Editing a minibinder against a Knr4/Smi1-like protein

The target was a Knr4/Smi1-like domain-containing protein from Wenjunlia tyrosinilytica, possibly just one domain of it. Its binding site spanned a short strand, several loops and a helical face, mixing greasy and charged side chains.

Target sequence: MFRSLASARGQLRGMSVWTVGSANTLKVLRLVAPPERREWAAVDWAAVERQVGLRLPADYKELVGVYGAGCFGEYLHLYQPCAAWRELDLVHQVEQGLSSLRFLRDAGALVPYRVEDPADLVPFGRAENGDECYWRRTGVEPDEWTVVVGDARGDRWTEFDGGLAEFVLGVLAASSSIAFNPY

The starting design was a 71-residue minibinder: MSKIPFTPYVPDDDDEEIEEEFEKLFKLAKENGKEFLKEAEKFIDKYGEKLKVSGPKRGRLQRFLKILKFL

Backbone model:
């Protein structure tokens, strides 16, 4: 208890100064303690963004930087910028994820988003139930992007009117069997 | 009883192998539907039980099965 609280407070202070400025990411940090410290090199986001060919939202960078690979609310896995596992690697999944949607659309499935370059969707994660999670590119600035959840078969699509960190807060709240004490 | 708000990821022994096989099969689906169907049956026989039980792979399997229905 005591050691854990002190560690969390230290991480928040360091993160706030250099890595965490988004209000919704700070709300996630108040609900979910980061994993025990793993001292990895900071992500070279310029290199990642060159590889994906896109700028990425600040809250995504903050969340992957704080939490790393894992599952929020027994539901959401965020793709990681330099994952050892292709299934969770952001660059790989951005390159591959729309290709399978294009195949499904060409074969007759209803895919109500543009999946060619420039695409409407950018994959950012996967759900435990098999759903795929995307940013919807609702504007030029990545921090304006919202969330779309599509079932894996491409049969059902749900839009969330908010950014990634706000979506994560919603995931945590929807895990209602978890007692959240935000304070 | 309560769900854990965040669980660090623990990779499965054959996660990389399975992902490589999906990539090969998706490419084959685009190029040769007959051969794809043959190899898809082998893949499901080999990995189907593991893929049913969890995680990021279940959605990949569901999408793969949807592609099969169109071929």
């Amino acid at each position: 208890m005591f050691r854990s609280l002190a560690s969390a407070r230290g991480q928040l202070r360091g993160m706030s100064v250099w890595t965490v400025g988004s209000a919704n990411t700070l709300k996630v940090l108040r609900l979910v303690a980061p994993p025990e410290r793993r001292e990895w090199a900071a992500v070279d986001w310029a290199a990642v963004e060159r590889q994906v060919g896109l700028r990425l939202p600040a809250d995504y960078k903050e969340l992957v930087g704080v939490y790393g690979a894992g599952c929020f609310g027994e539901y959401l896995h965020l793709y990681q910028p330099c994952a050892a596992w292709r299934e969770l690697d952001l660059v790989h999944q951005v390159e591959q994820g729309l290709s399978s949607l294009r195949f499904l659309r060409d074969a007759g499935a209803l895919v109500p988003y543009r999946v060619e370059d420039p695409a409407d969707l950018v994959p950012f994660g996967r759900a435990e139930n098999g759903d795929e999670c995307y940013w919807r590119r609702t504007g030029v600035e990545p921090d304006e992007w919202t969330v779309v959840v599509g079932d894996a078969r491409g049969d059902r699509w749900t839009e969330f009117d908010g950014g990634l960190a706000e979506f994560v807060l919603g995931v945590l709240a929807a895990s209602s069997s978890i007692a959240f004490n935000p304070y | 009883m309560s769900k854990i708000p965040f669980t660090p990821y623990v990779p499965d022994d054959d996660d990389e192998e399975i992902e490589e096989e999906f990539e090969k099969l998706f490419k084959l689906a685009k190029e040769n539907g007959k051969e794809f169907l043959k190899e898809a049956e082998k893949f499901i026989d080999k990995y189907g039980e593991k893929l049913k039980v969890s995680g990021p792979k279940r959605g990949r399997l569901q999408r793969f099965l949807k592609i099969l229905k169109f071929l």

All the structures and outcomes here were predicted by computer, and none was tested in the lab. Each round made one edit to the incumbent, the best binder design so far.

Round 1 tried Q62E in the binder's third helix, where glutamine grazed target N129, G130, A152 and R153. With this edit, predicted binding stayed put. The glutamate rested on G130 and formed a salt bridge with R153, perhaps gaining no more than it paid to shed water. The starting design remained the incumbent.

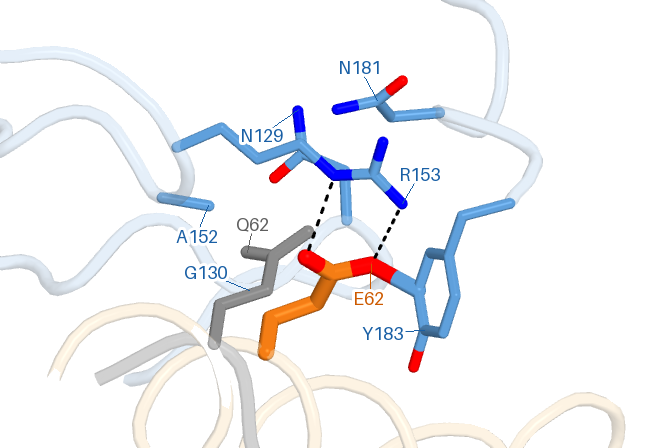
Q62E near target G130 and R153, with the old side chain gray, the new one orange and target residues blue. In every panel, a dashed line is a polar contact in that particular model; the text follows the consensus of the predictions, so the two can differ.

Round 2 tried F6L in the binder's short strand, where the ring nestled among target V32, P35, Y67, G70, C71 and F72. Modelled engagement of the target waned, and the edit was dropped. No reliable binding arrangement emerged, but leucine probably could not cover this patch as a broad, flat ring did.

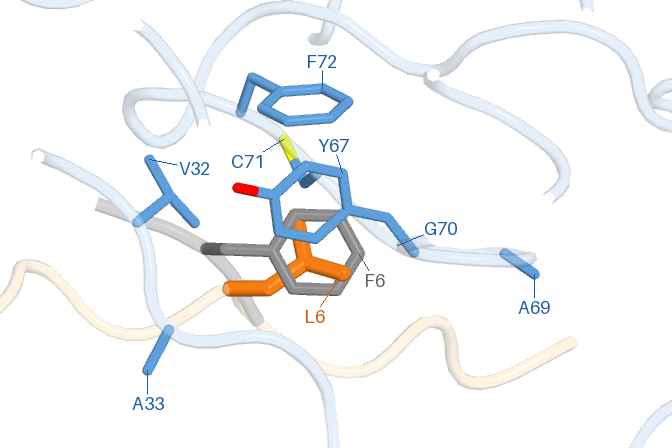
F6L among target V32, Y67, C71 and F72.

Round 3 tried S54R, at a binder loop serine with no consistent target contact. The variant was predicted to be a poorer binder than the incumbent and was set aside. Its placement was uncertain, and the contacts offered no explanation, though a long, charged side chain may have disturbed the loop.

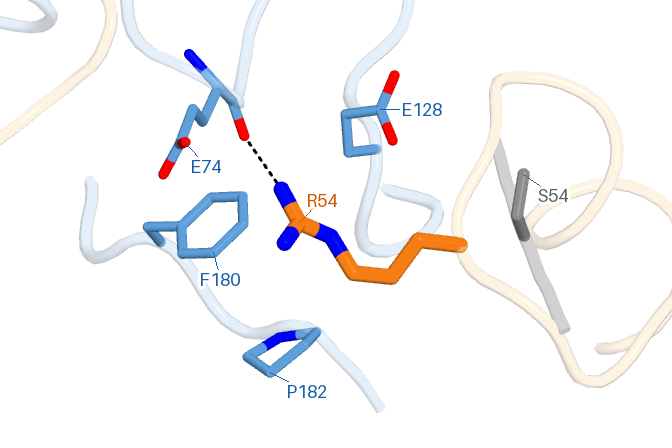
S54R with target E74, E128 and F180.

Round 4 tried G59T in the third helix, where glycine lay lightly against target G130 and A152. Predicted binding deteriorated, so glycine stayed. The variant could not be placed with confidence; a branched side chain plausibly lacked room where the helix passed so near the target.

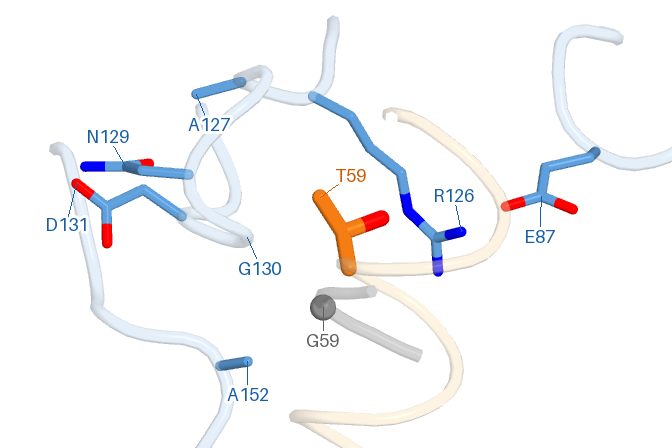
G59T laid onto the earlier design's pose, near target G130 and A152.

Round 5 tried E16D in the first helix. The glutamate leaned on target R86, making a salt bridge and a hydrogen bond to its backbone. Computed recognition of the target was about equal to the incumbent's, and the edit was not kept. The shorter aspartate only brushed W85, suggesting that the links to R86 were dispensable.

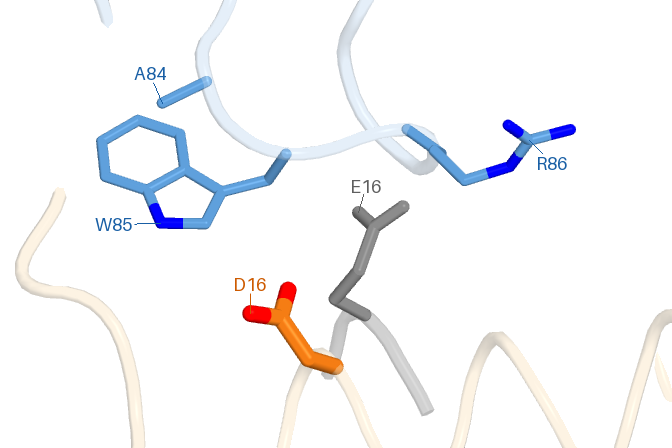
E16D beside target W85 and R86.

Round 6 tried K57Y in the third helix, where lysine lay against target E87 and paired with its charge. Predicted binding held steady, as did the incumbent. Tyrosine still touched E87 without the salt bridge, so a positive charge seemed unnecessary here.

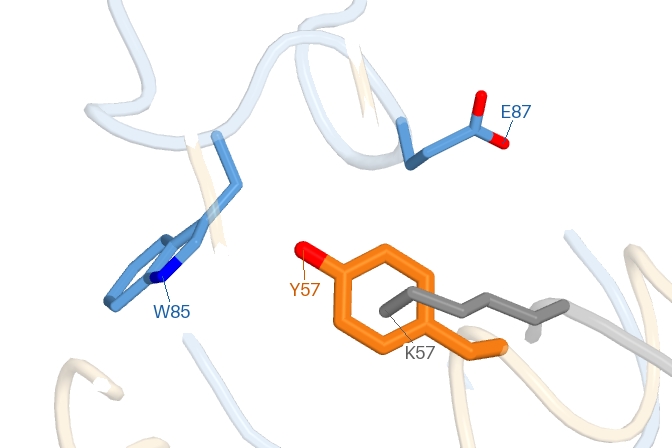
K57Y beside target W85 and E87.

Round 7 tried E16A, returning to the glutamate that held target R86. Modelled engagement persisted essentially unchanged, and the edit was left behind. Alanine made no lasting target contact. Together with E16D, this implied that the salt bridge contributed little, as is common for charge pairs exposed to water.

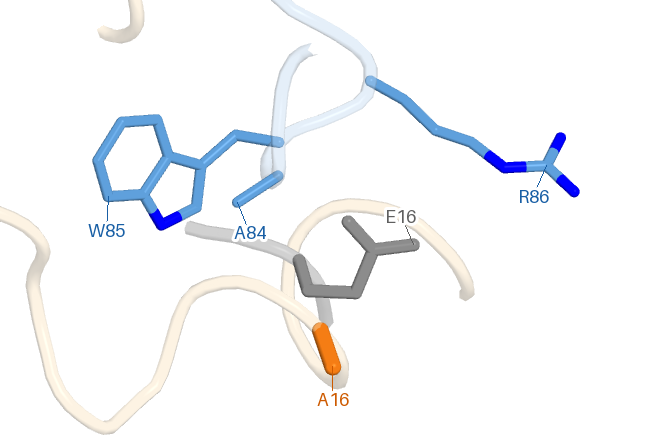
E16A near target W85 and R86.

Round 8 tried F6M, replacing the ring that sat between target V32, Y67 and F72. The prediction was for a far poorer binder, and the edit was discarded. No dependable pose was found. Methionine and leucine are both hydrophobic, so the patch apparently wanted phenylalanine's shape and rigidity as well as its greasiness.

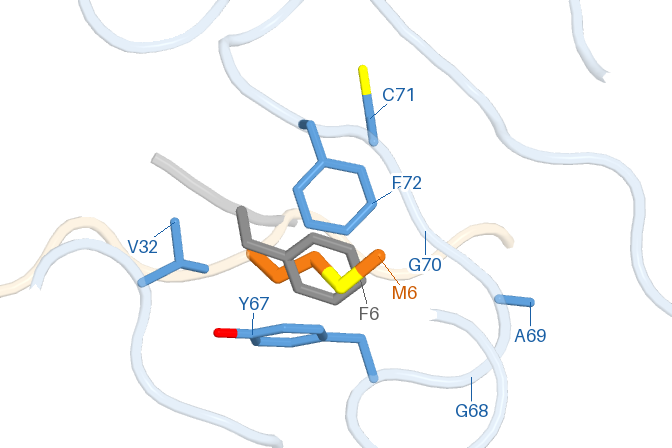
F6M among target V32, Y67 and F72.

Round 9 tried K3A in the binder's N-terminal loop, where lysine rested on target E74. Binding was expected to remain much the same, and the incumbent stood. Alanine touched S175 instead, suggesting an adaptable end of the chain with little riding on the lysine.

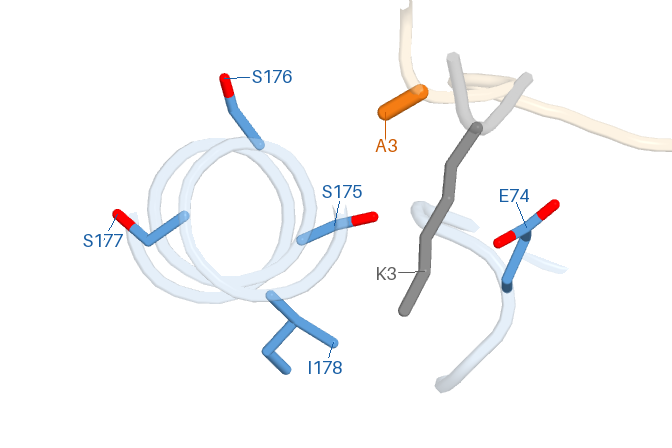
K3A near target E74 and S175.

Round 10 tried K57L, again replacing the lysine paired with target E87. Predicted recognition improved, and this variant became the incumbent. Leucine packed against both W85 and E87, while binder E19 also reached W85. Covering the tryptophan with a compact hydrophobic group probably outweighed the lost salt bridge. Tyrosine, which had not made that contact, had brought no gain.

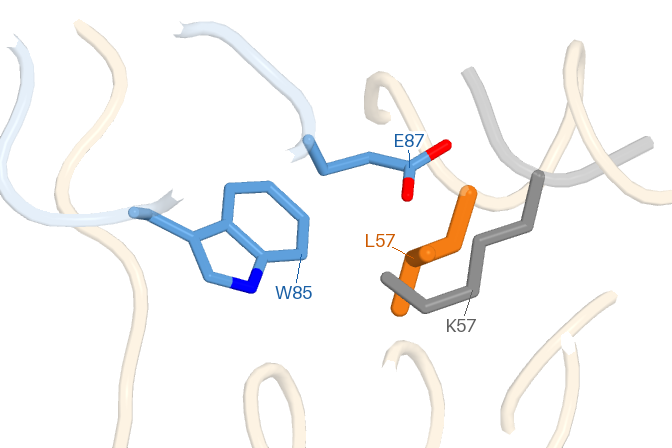
K57L beside target W85 and E87.

Round 11 tried Y9F in the loop after the binder's strand. The tyrosine lay on target W85 and L88 and made a backbone hydrogen bond with A69. Computed binding stayed where it was, so tyrosine was retained. Phenylalanine preserved these contacts, implying that the hydroxyl added little.

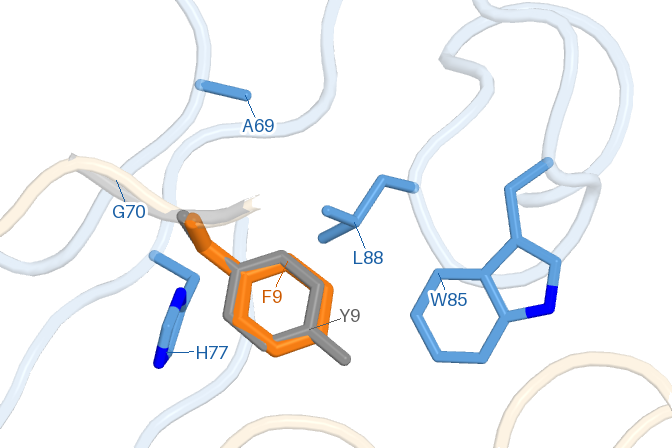
Y9F with target A69, W85 and L88.

Round 12 tried L61Y, at a third-helix leucine without a steady target contact. Modelled engagement intensified, and the edit joined K57L in the incumbent. Tyrosine had no steady contact either, so the gain lacked a direct explanation. It may have shifted how the binder sat: binder P8 now met target P35, and binder I67 and L71 regained target L104 and F103, respectively.

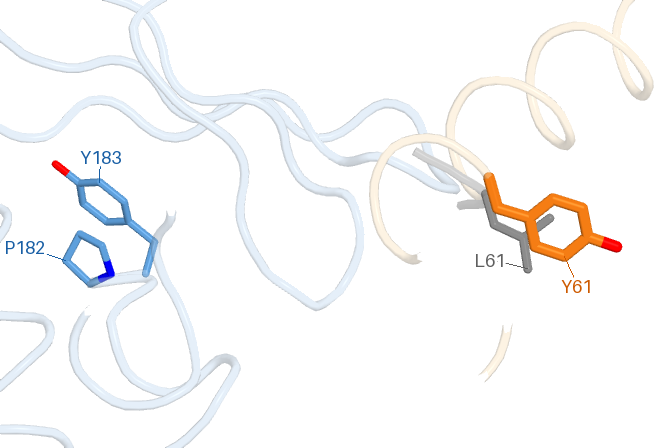
L61Y with target P182 and Y183.

Round 13 tried R63P in the third helix, where arginine hydrogen-bonded to target S100 and formed a salt bridge with E132. The variant was predicted to bind far more poorly and was dropped. It had no trustworthy pose. Proline could make neither interaction and, lacking a backbone NH, probably distorted the helix too.

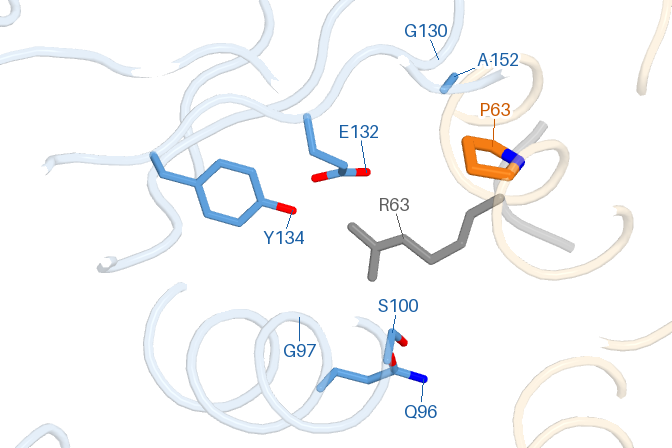
R63P laid onto the earlier design's pose, near target S100 and E132.

Round 14 tried E19T in the first helix. The glutamate touched target W85, R86 and E87, pairing with R86 but sitting close to the like charge of E87. Predicted binding improved, and the incumbent took up the edit. Threonine hydrogen-bonded to W85 and E87, while binder E23 picked up a salt bridge with R86. Trading repulsion for a small, neutral hydrogen-bonding group was the likely benefit.

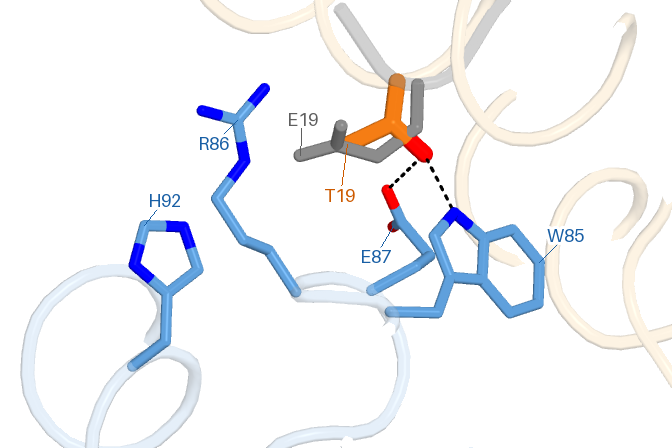
E19T beside target W85, R86 and E87.

Round 15 tried R63Q. The arginine now lay on target S100 and paired with E132, though near the positive R126. Computed recognition was poorer than the incumbent's, so arginine stayed. Glutamine hydrogen-bonded to E132 and the G130 backbone but no longer touched S100. Since it should suit a helix, the loss suggested that arginine's charge and reach mattered in themselves.

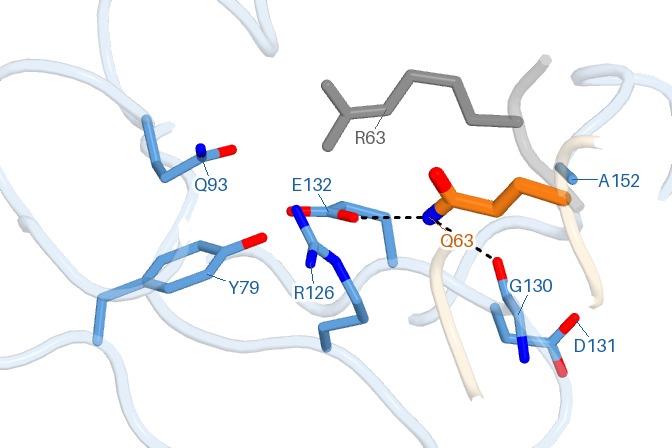
R63Q with target R126, G130 and E132.

Round 16 tried I4V in the N-terminal loop, where isoleucine sat against target L31, V32 and L172. Predicted binding hardly moved, and the edit was not adopted. Valine left that patch and merely skimmed G73 and E74, while binder P5 settled on V32, possibly compensating.

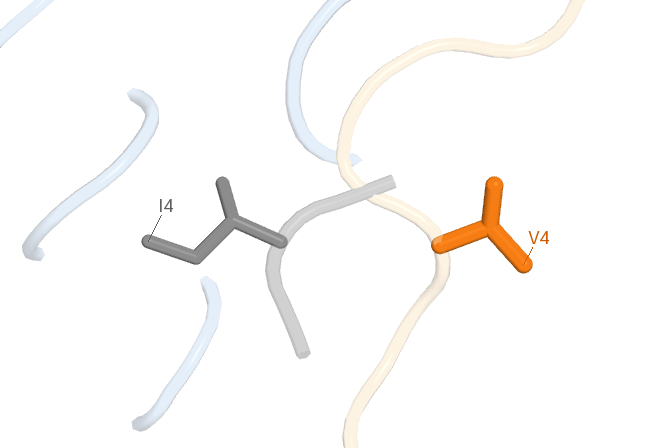
I4V, with the old binder laid onto the new pose and no target residue near enough to draw.

Round 17 tried K66L in the third helix, where lysine lay on target L104 and hydrogen-bonded to the backbones of D151 and G154. Modelled engagement was about the same, leaving the incumbent in place. Leucine kept L104 and packed on R153 and G154, apparently an even trade of hydrogen bonds for packing.

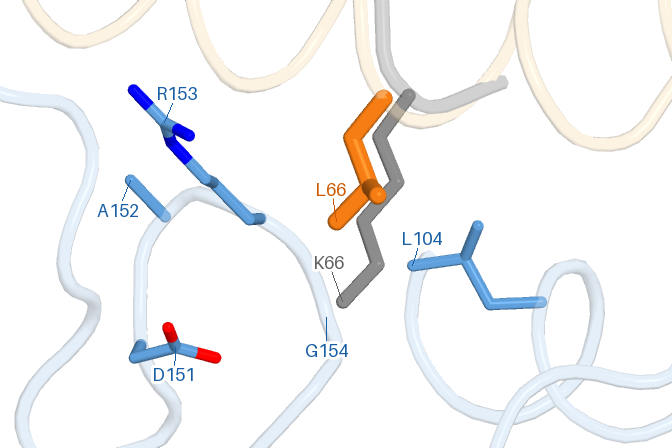
K66L with target L104, D151, R153 and G154.

Round 18 tried F70H near the binder's C-terminus, where the ring covered target L104, A107, G108 and A109. The variant was predicted to be on par with the incumbent and was not carried forward. Histidine retained L104 and A109, so a smaller, more polar ring seemed sufficient at this edge.

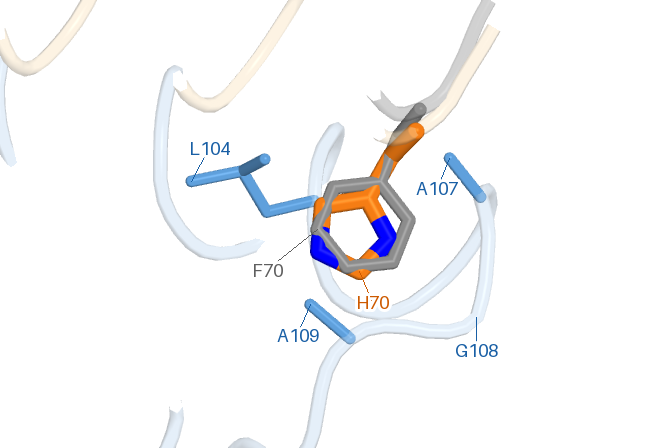
F70H with target L104, A107, G108 and A109.

The best design was E19T/K57L/L61Y, which had a confidently modelled interface and was predicted to bind far better than the start.

Final sequence: MSKIPFTPYVPDDDDEEITEEFEKLFKLAKENGKEFLKEAEKFIDKYGEKLKVSGPLRGRYQRFLKILKFL

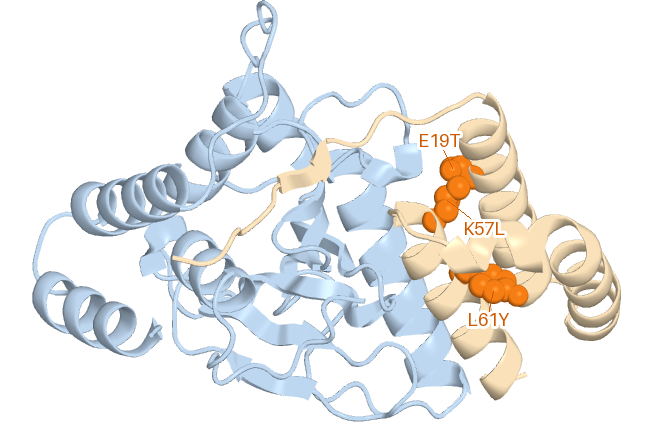
The final complex, with the target pale blue, the binder pale orange and the side chains changed from the start as orange spheres.

The predictions favored a binder held at several places. Its short strand paired with target C71 through the backbone and set phenylalanine at binder position 6 among target V32, Y67 and F72. Around target W85 and E87, they favored hydrophobic leucine at binder position 57 and small, neutral threonine at 19. Arginine was preferred at binder position 63, facing target E132, and tyrosine at 61, for less clear reasons. Binder F26, I67 and L71 covered the target's F103 and L104 patch, though no edit tested them.

The changes to avoid, by these predictions, were non-aromatic replacements for binder F6, added bulk at S54 or G59, proline or glutamine at 63, and an acid at 19 beside target E87. Binder positions 3, 4, 9, 16, 62, 66 and 70 tolerated the edits tried. Adding or removing a salt bridge often changed little, and the predictions tended to favor side chains whose shape and charge suited all their neighbors.